The target was ADP-ribosylation/crystallin J1, a bacterial protein, or possibly one domain of it: MILYRPVGLAELRLIAEAGYRAFPPRLSHQPIFYPVLTEEYARKIARDWNTADETSGFAGWVTRFEVEDDFARRYPVQIAGGRSHEELWVPAEELEEFNRHLVGTIEITEVYCGPKFQGDIDPATRLPLGWLRSPPTKGS

The starting design was a minibinder of 83 residues: GRKVSEKEIDELAEIFKKEARKYRKEGLKPKDAKDALYYFIAGILVKNLGVAEKSVFRVFVRIVERVQKNDPEVFDEWYKQRQ

Predicted structure:
Amino acid sequence: MILYRPVGLAELRLIAEAGYRAFPPRLSHQPIFYPVLTEEYARKIARDWNTADETSGFAGWVTRFEVEDDFARRYPVQIAGGRSHEELWVPAEELEEFNRHLVGTIEITEVYCGPKFQGDIDPATRLPLGWLRSPPTKGS
Amino acid sequence: GRKVSEKEIDELAEIFKKEARKYRKEGLKPKDAKDALYYFIAGILVKNLGVAEKSVFRVFVRIVERVQKNDPEVFDEWYKQRQ
């Protein structure tokens, strides 16, 4: 199953530090991990919400990743923002197991910077300058 | 653990809708609104209904699915009026 997640700068850094193989643990006040089913939905959040959000560092990245189909079926699809806003709701305590069922690496597909964003983006990688890029995903 | 009846799920779905609309009017980001709704409903489930903490997430999902089935526009409202 192909899934997407919009992330801010701090989460992106932790993904990169994990070699693009895992999402970071949820903070104690974040009970649910929300991967989404469409790139368009992730794009809307990254472009329209993360770019104005100080906790995201005023920027949003769209991540794309694959989870084993049999494992993903554990989580029913939730419709949380209209028919194009389908997502999985993964309890924070299950995220470590969820990460073990990722197929290949997490890919960065899009970046959106707000006016308050500090730093430079490499247009070839869509990452901050000097960051190591995600390796190619399985089947690319 | 305590079983939650279909009538109780219907009542909790109405409570969820009212609180979700309140958070939207307050300008909470959709992600923060979802987290806040989880904790608000979880408090009711544990403290008022005696639901075991290990069952809270499963019951919360049943409530969300009830709202999605009966009143899907509640979720649409979160993303319609981003400025």
């Amino acid at each position: 199953m192909i899934l997407y997640r919009p992330v801010g700068l701090a989460e992106l850094r932790l993904i990169a530090e994990a070699g693009y193989r895992a999402f970071p643990p949820r903070l104690s006040h974040q009970p649910i991990f929300y991967p989404v089913l469409t790139e368009e939905y992730a794009r809307k959040i990254a472009r329209d919400w993360n770019t104005a959000d100080e906790t995201s560092g005023f920027a949003g990245w769209v991540t794309r990743f694959e989870v084993e189909d049999d494992f993903a079926r554990r989580y029913p699809v939730q419709i949380a923002g209209g028919r194009s806003h389908e997502e999985l709701w993964v309890p924070a305590e299950e995220l470590e197991e969820f990460n073990r069922h990722l197929v290949g690496t997490i890919e960065i597909t899009e970046v959106y910077c707000g006016p308050k964003f500090q730093g430079d983006i490499d247009p070839a990688t869509r990452l901050p300058l000097g960051w190591l890029r995600s390796p190619p995903t399985k089947g690319s | 653990g305590r079983k939650v009846s279909e009538k109780e799920i219907d009542e909790l779905a109405e409570i969820f809708k009212k609180e979700a609309r309140k958070y939207r009017k307050e300008g909470l980001k959709p992600k923060d609104a979802k987290d806040a709704l989880y904790y608000f409903i979880a408090g009711i489930l544990v403290k008022n209904l005696g639901v075991a903490e290990k069952s809270v997430f499963r019951v919360f999902v049943r409530i969300v699915e009830r709202v999605q089935k009966n009143d899907p526009e509640v979720f649409d409202e979160w993303y319609k009026q981003r400025q």

The site consisted largely of target loops, flanked by helix and strand. Binder helix 2 lay against target P31, I32 and Y34, helix 3 against target Q78 and W89, and helix 4 against target Y41 and A80. All structures and outcomes here come from computation, with nothing measured experimentally. Each trial mutated the template, meaning the best design so far, and was judged against it.

## Trial 1

The predicted grip tightened with Y to L at position 39 and V to I at position 61. In helix 2, L39 kept contact with target P31 but gave up tyrosine's hydrogen bond to the target S28 backbone. In helix 3, the larger I61 settled against target Q78 and W89, where valine had only grazed Q78. Fuller packing may have helped, though neither mutation was tested alone. Both entered the template.

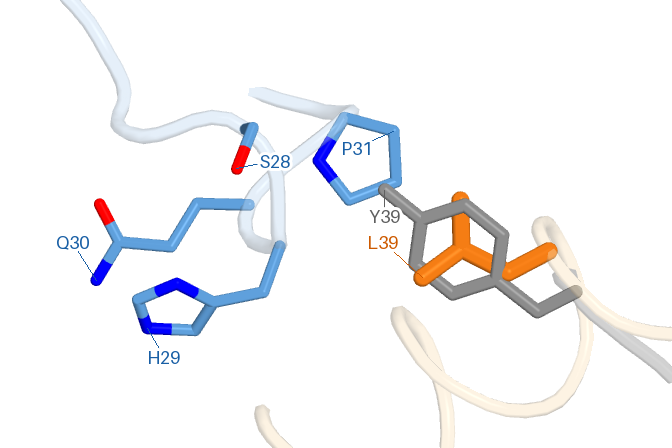
Y to L at position 39 near target S28, H29 and P31, with the old side chain gray, the new one orange and target residues blue. The close-ups each come from a single predicted structure, whose polar contacts are dashed; the text goes by what most predictions agree on, which may be fewer bonds.

## Trial 2

K to N at position 29 and K to I at position 34 were tried; modelled binding dropped. Binder loop position 29 lost its salt bridge to target D53 and hydrogen bond to T55. In helix 2, I34 kept lysine's packing but lost its salt bridge to target E87. Removing the positive charge beside D53 plausibly contributed.

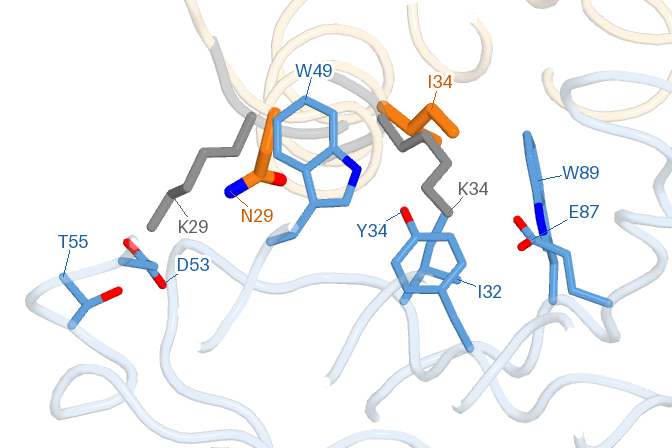
K to N at position 29 and K to I at position 34, with target W49, D53 and E87.

## Trial 3

After F to H at position 75 and Y to F at position 79, the binder was predicted to bind far more loosely. In helix 4, H75 left target A80, while F79 lacked the hydroxyl that had bonded to target Y41. The binder shifted and lost packing on target W49 and D53, suggesting that this helix helped position the whole design.

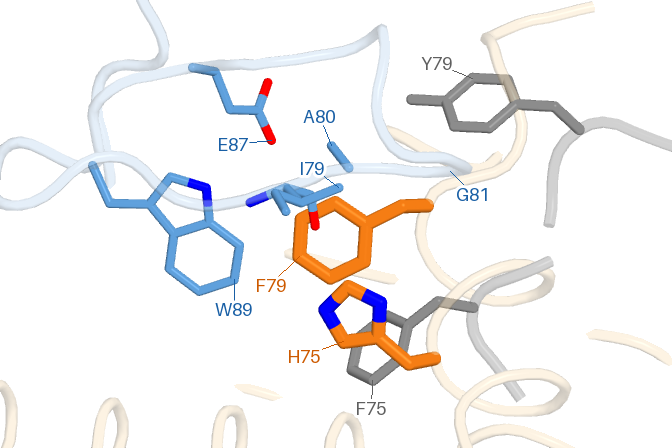
F to H at position 75 and Y to F at position 79 near target A80 and W89, with the old binder overlaid on the new pose.

## Trial 4

Following K to E at position 31 and D to Y at position 35, predicted binding was weaker. In helix 2, E31 gained a salt bridge to target R5. Y35 lay against target Q30, P31 and Y34 but lost aspartate's hydrogen bond to Y34, which the added contacts perhaps could not replace.

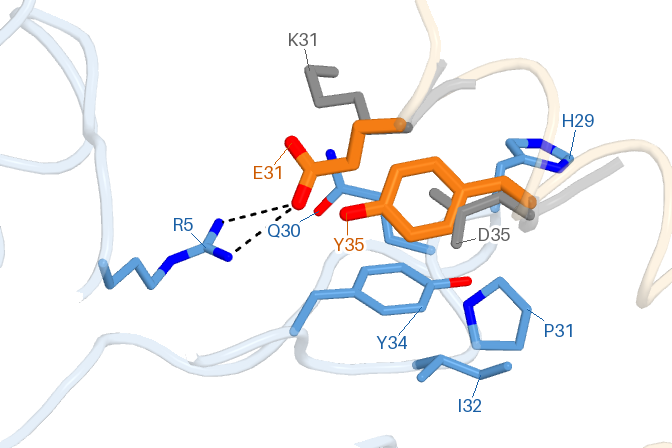
K to E at position 31 and D to Y at position 35, with target R5, P31 and Y34.

## Trial 5

The computed grip loosened with Y to L at position 79. Tyrosine had hydrogen-bonded to target Y41 and nestled among I45, W49, A80 and G81; leucine reached only target H85. This lone mutation suggested that the position needed tyrosine's reach, its hydroxyl, or both.

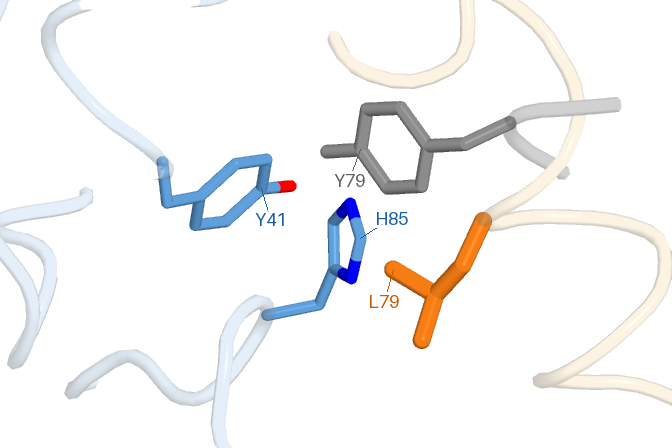
Y to L at position 79 near target Y41 and H85, with the old binder overlaid on the new pose.

## Trial 6

With K to R at position 29 and F to I at position 60, modelled binding rose. R29 preserved lysine's links to target D53 and T55. In helix 3, I60 largely withdrew from target W89, which binder Y38 now contacted. Repacking around the tryptophan may have helped, but the contacts gave no clear explanation. Both mutations were carried forward.

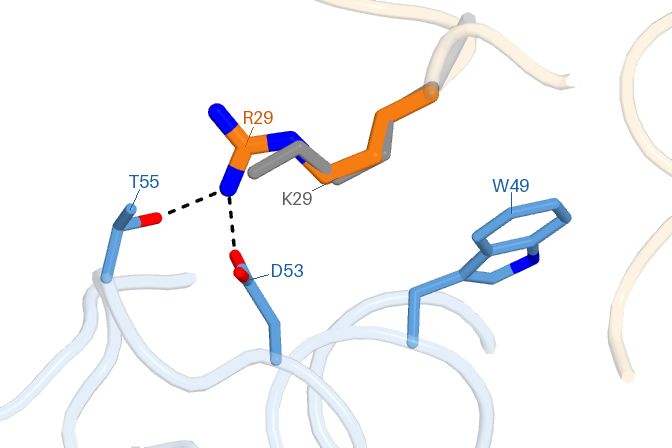
K to R at position 29, with target W49, D53 and T55.

## Trial 7

After K to H at position 31, the binder was predicted to bind tighter. Lysine had merely brushed target S56, whereas histidine rested on target Y34 and hydrogen-bonded to E87. A compact, polar ring appeared to suit this pairing of aromatic and acidic partners. H31 joined the template.

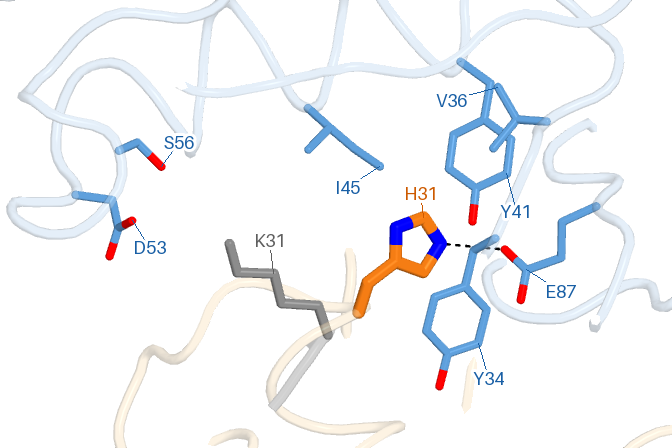
K to H at position 31, with target Y34, S56 and E87.

## Trial 8

Following D to Y at position 35 and L to Y at position 39, predicted binding was far weaker. Y39 regained its bond to the target S28 backbone, but position 35 lost its hydrogen bonding to target Y34, and binder H31 lost target Y34 and E87. The bulkier side chains may have disturbed this polar network.

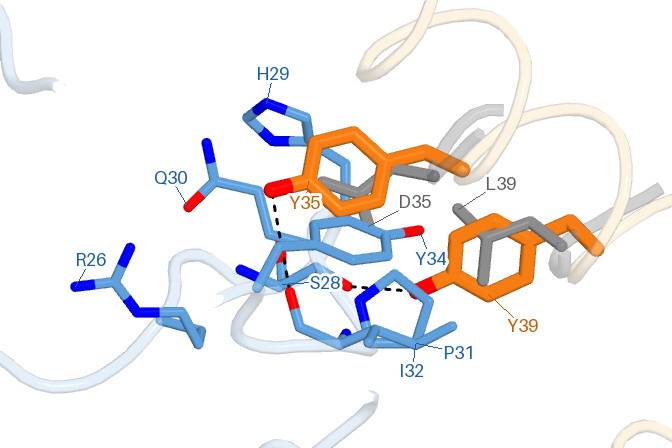
D to Y at position 35 and L to Y at position 39, with target S28, P31 and Y34.

## Trial 9

The expected grip loosened with L to F at position 28 and Y to L at position 38. Binder loop position 28 only skimmed target W49, before and after. In helix 2, L38 kept target I32 and W89 but lost P31, suggesting that leucine was too small to span this hydrophobic patch.

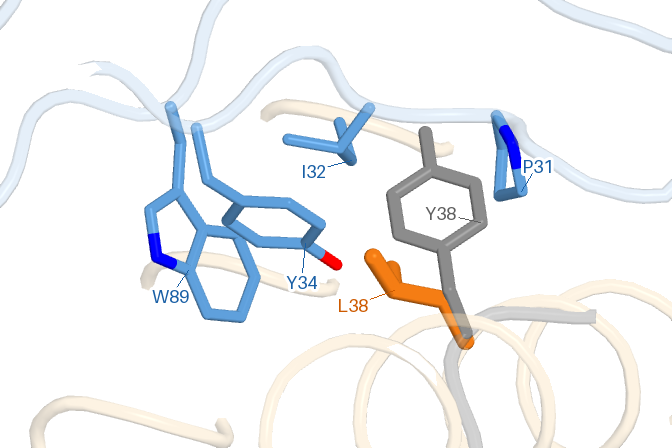
Y to L at position 38, with target P31, I32 and W89.

## Trial 10

Y to P at position 38 and E to I at position 65 were tried; modelled binding dropped sharply. P38 lost target W89, and I65 in helix 3 lost glutamate's hydrogen bond to target Q78. Proline may also have distorted helix 2, since binder H31 lost its contacts too.

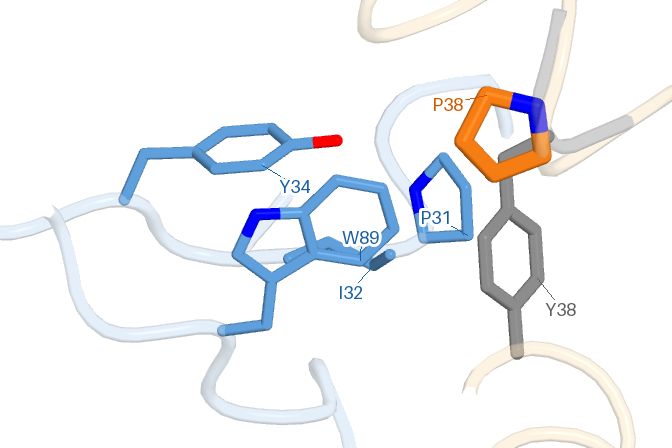
Y to P at position 38, with target P31, I32 and W89.

## Trial 11

After H to R at position 31 and V to Y at position 64, the binder was expected to bind more loosely. R31 lost the bond to target E87 and brought positive charge near target R5. In helix 3, Y64 kept target W89 and added a bond to the target I79 backbone, apparently without compensating.

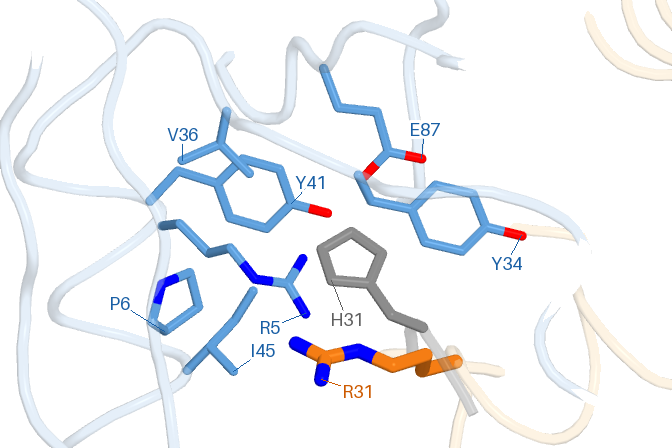
H to R at position 31, with target R5, Y34 and E87.

## Trial 12

Following Y to D at position 38 and E to T at position 65, predicted binding was much weaker. D38 hydrogen-bonded to target Y34 but abandoned P31, I32 and W89, while T65 scarcely reached target Q78. A small, charged group was probably a poor match for the surface tyrosine had covered.

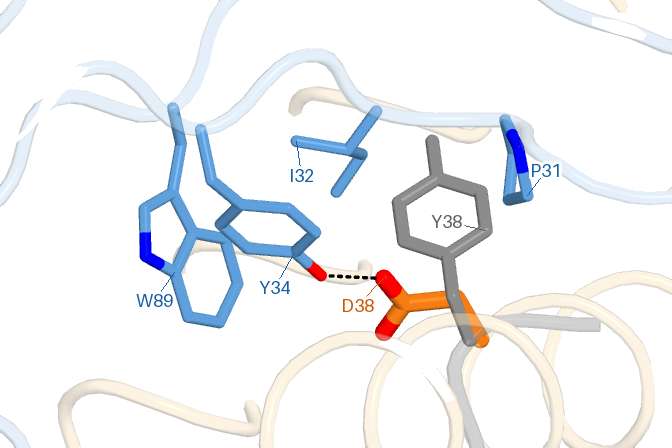
Y to D at position 38, with target P31, I32, Y34 and W89.

## Trial 13

The computed grip loosened greatly with H to R at position 31 and D to S at position 35. R31 again traded its bond to target E87 for proximity to the like-charged R5. S35 retained only target P31, losing Q30 and Y34. Repulsion and lost hydrogen bonds may have acted together.

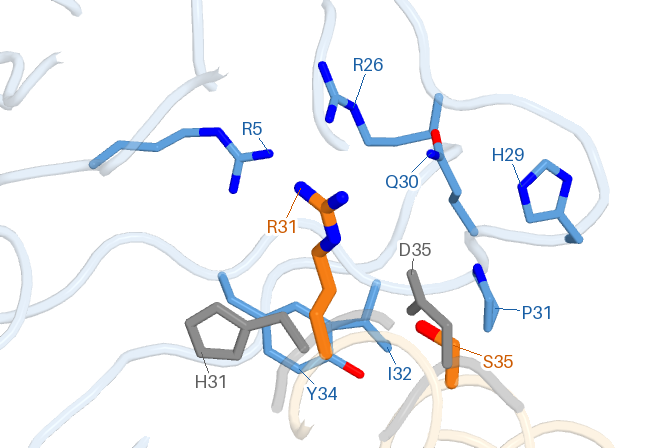
H to R at position 31 and D to S at position 35, with target R5, P31 and Y34.

## Trial 14

With Y to L at position 38 and Y to R at position 79, modelled binding fell steeply. L38 again lost target P31. R79 formed hydrogen bonds with target K44 and G81 but left Y41 and I45. New polar links seemed a poor exchange for aromatic packing.

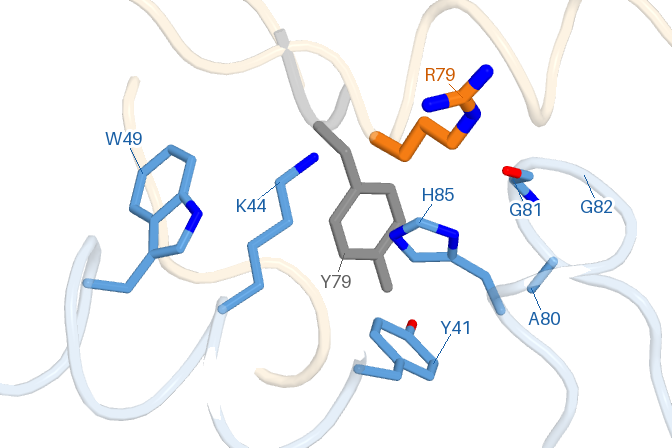
Y to R at position 79, with target Y41, K44, G81 and H85.

## Trial 15

After H to E at position 31 and D to Y at position 35, the binder was predicted to bind far more loosely. E31 paired with target R5, but hydrogen bonds to target E87 and Y34 vanished. The same residues cost more than in trial 4, perhaps because there was now a useful histidine to lose.

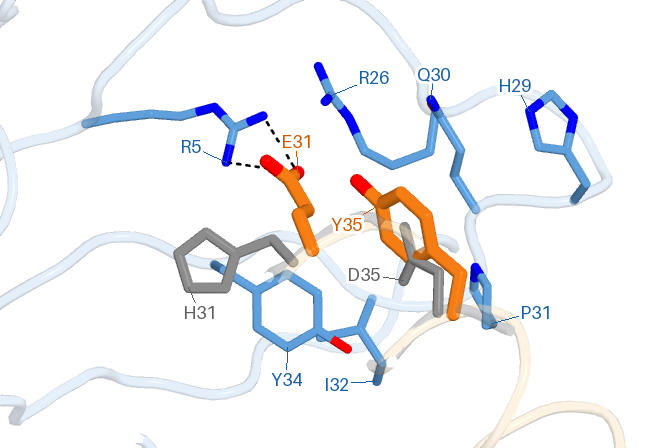
H to E at position 31 and D to Y at position 35, with target R5, Q30 and Y34.

## Trial 16

Following D to Q at position 35 and I to V at position 60, predicted binding was weaker. The longer Q35 bonded to the target I32 backbone instead of Y34, while V60 stayed at the fringe of target W89. Aspartate's particular geometry may therefore have mattered more than polarity alone.

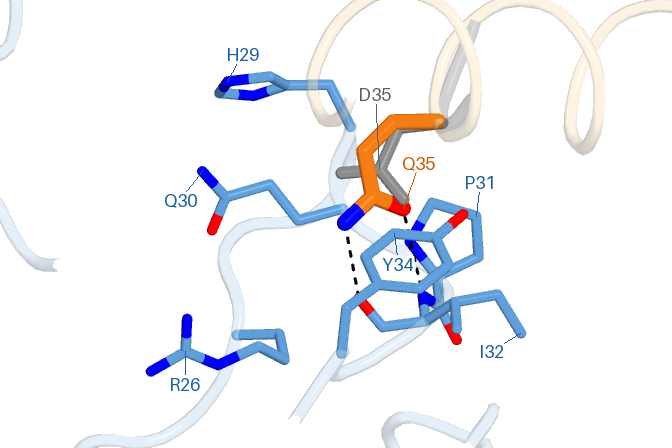
D to Q at position 35, with target P31, I32 and Y34.

## Trial 17

The expected grip loosened greatly with H to L at position 31 and K to W at position 34. L31 gained target P6 and I45 but could not hydrogen-bond to E87. W34 packed more broadly and replaced the salt bridge to target E87 with a hydrogen bond. Binder Y79 lost target I45, possibly through crowding.

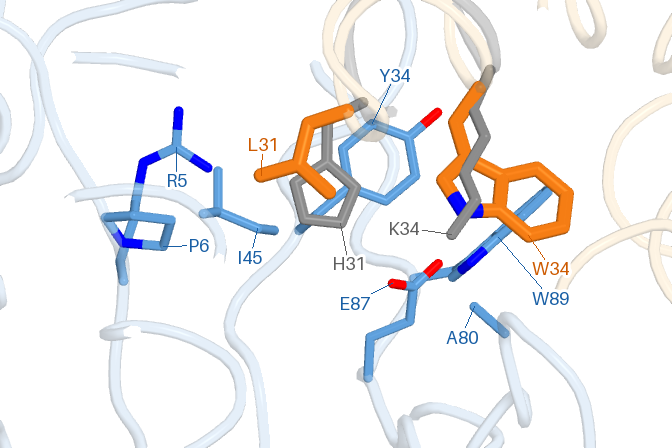
H to L at position 31 and K to W at position 34, with target Y34, I45 and E87.

## Trial 18

K to M at position 34 and E to D at position 65 were tried; modelled binding held about steady. M34 still lay against target Y34 and W89 without the salt bridge to E87, and D65 lost the bond to target Q78. Neither polar link seemed essential here. The template was unchanged.

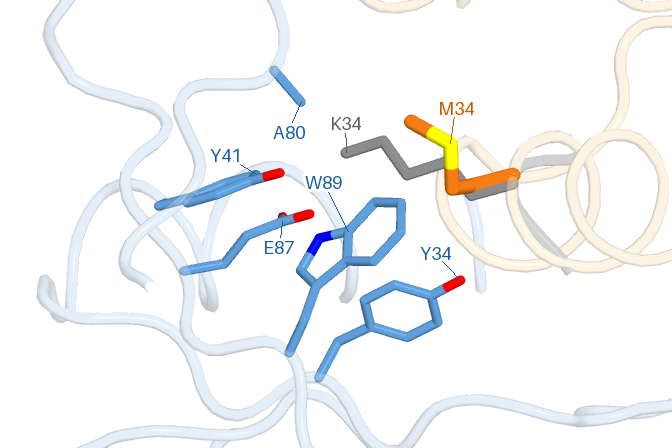
K to M at position 34, with target Y34, E87 and W89.

## Trial 19

After F to L at position 75, the binder was expected to bind much as before. Leucine covered target A80 as phenylalanine had, suggesting that this small hydrophobic contact did not require a ring. The template kept F75.

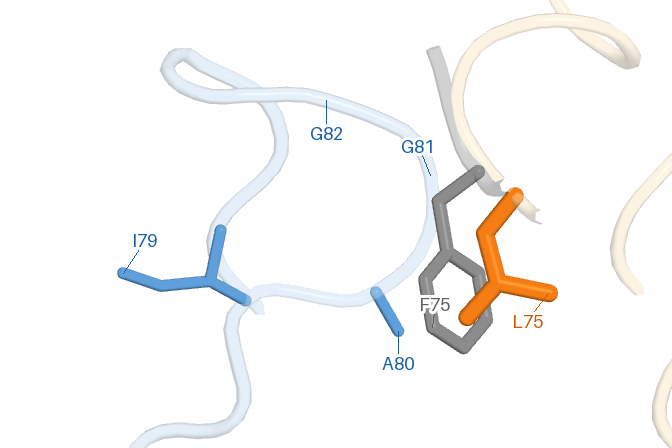
F to L at position 75, with target I79, A80 and G81.

## The resulting design

The best design came from trial 7 and was predicted to bind far better than the start, with a confidently modelled interface. It carried R29, H31, L39, I60 and I61: GRKVSEKEIDELAEIFKKEARKYRKEGLRPHDAKDALYLFIAGILVKNLGVAEKSVFRVIIRIVERVQKNDPEVFDEWYKQRQ

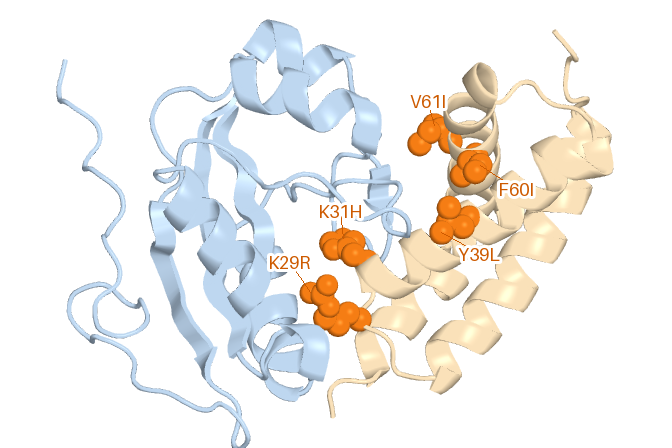
The final complex, with the target pale blue, the binder pale orange and side chains that differ from the start as orange spheres.

The predictions favored a precise polar arrangement around target Y34: histidine at binder position 31, also reaching target E87, and aspartate at binder position 35. They favored tyrosine at position 38, spanning target P31, I32 and W89, and at position 79, bonding to target Y41. A positive side chain at position 29 appeared to suit target D53, and aliphatic residues at 39, 60 and 61 accompanied gains. Of these preferences, only those at 31 and 79 were isolated by single mutations.

Leucine at binder position 75 was tolerated, as was methionine at 34 together with aspartate at 65. The predictions argued against arginine at 31 near target R5, replacing the aspartate at 35, removing either key tyrosine, and trading the hydrogen bonds around target Y34 for hydrophobic bulk.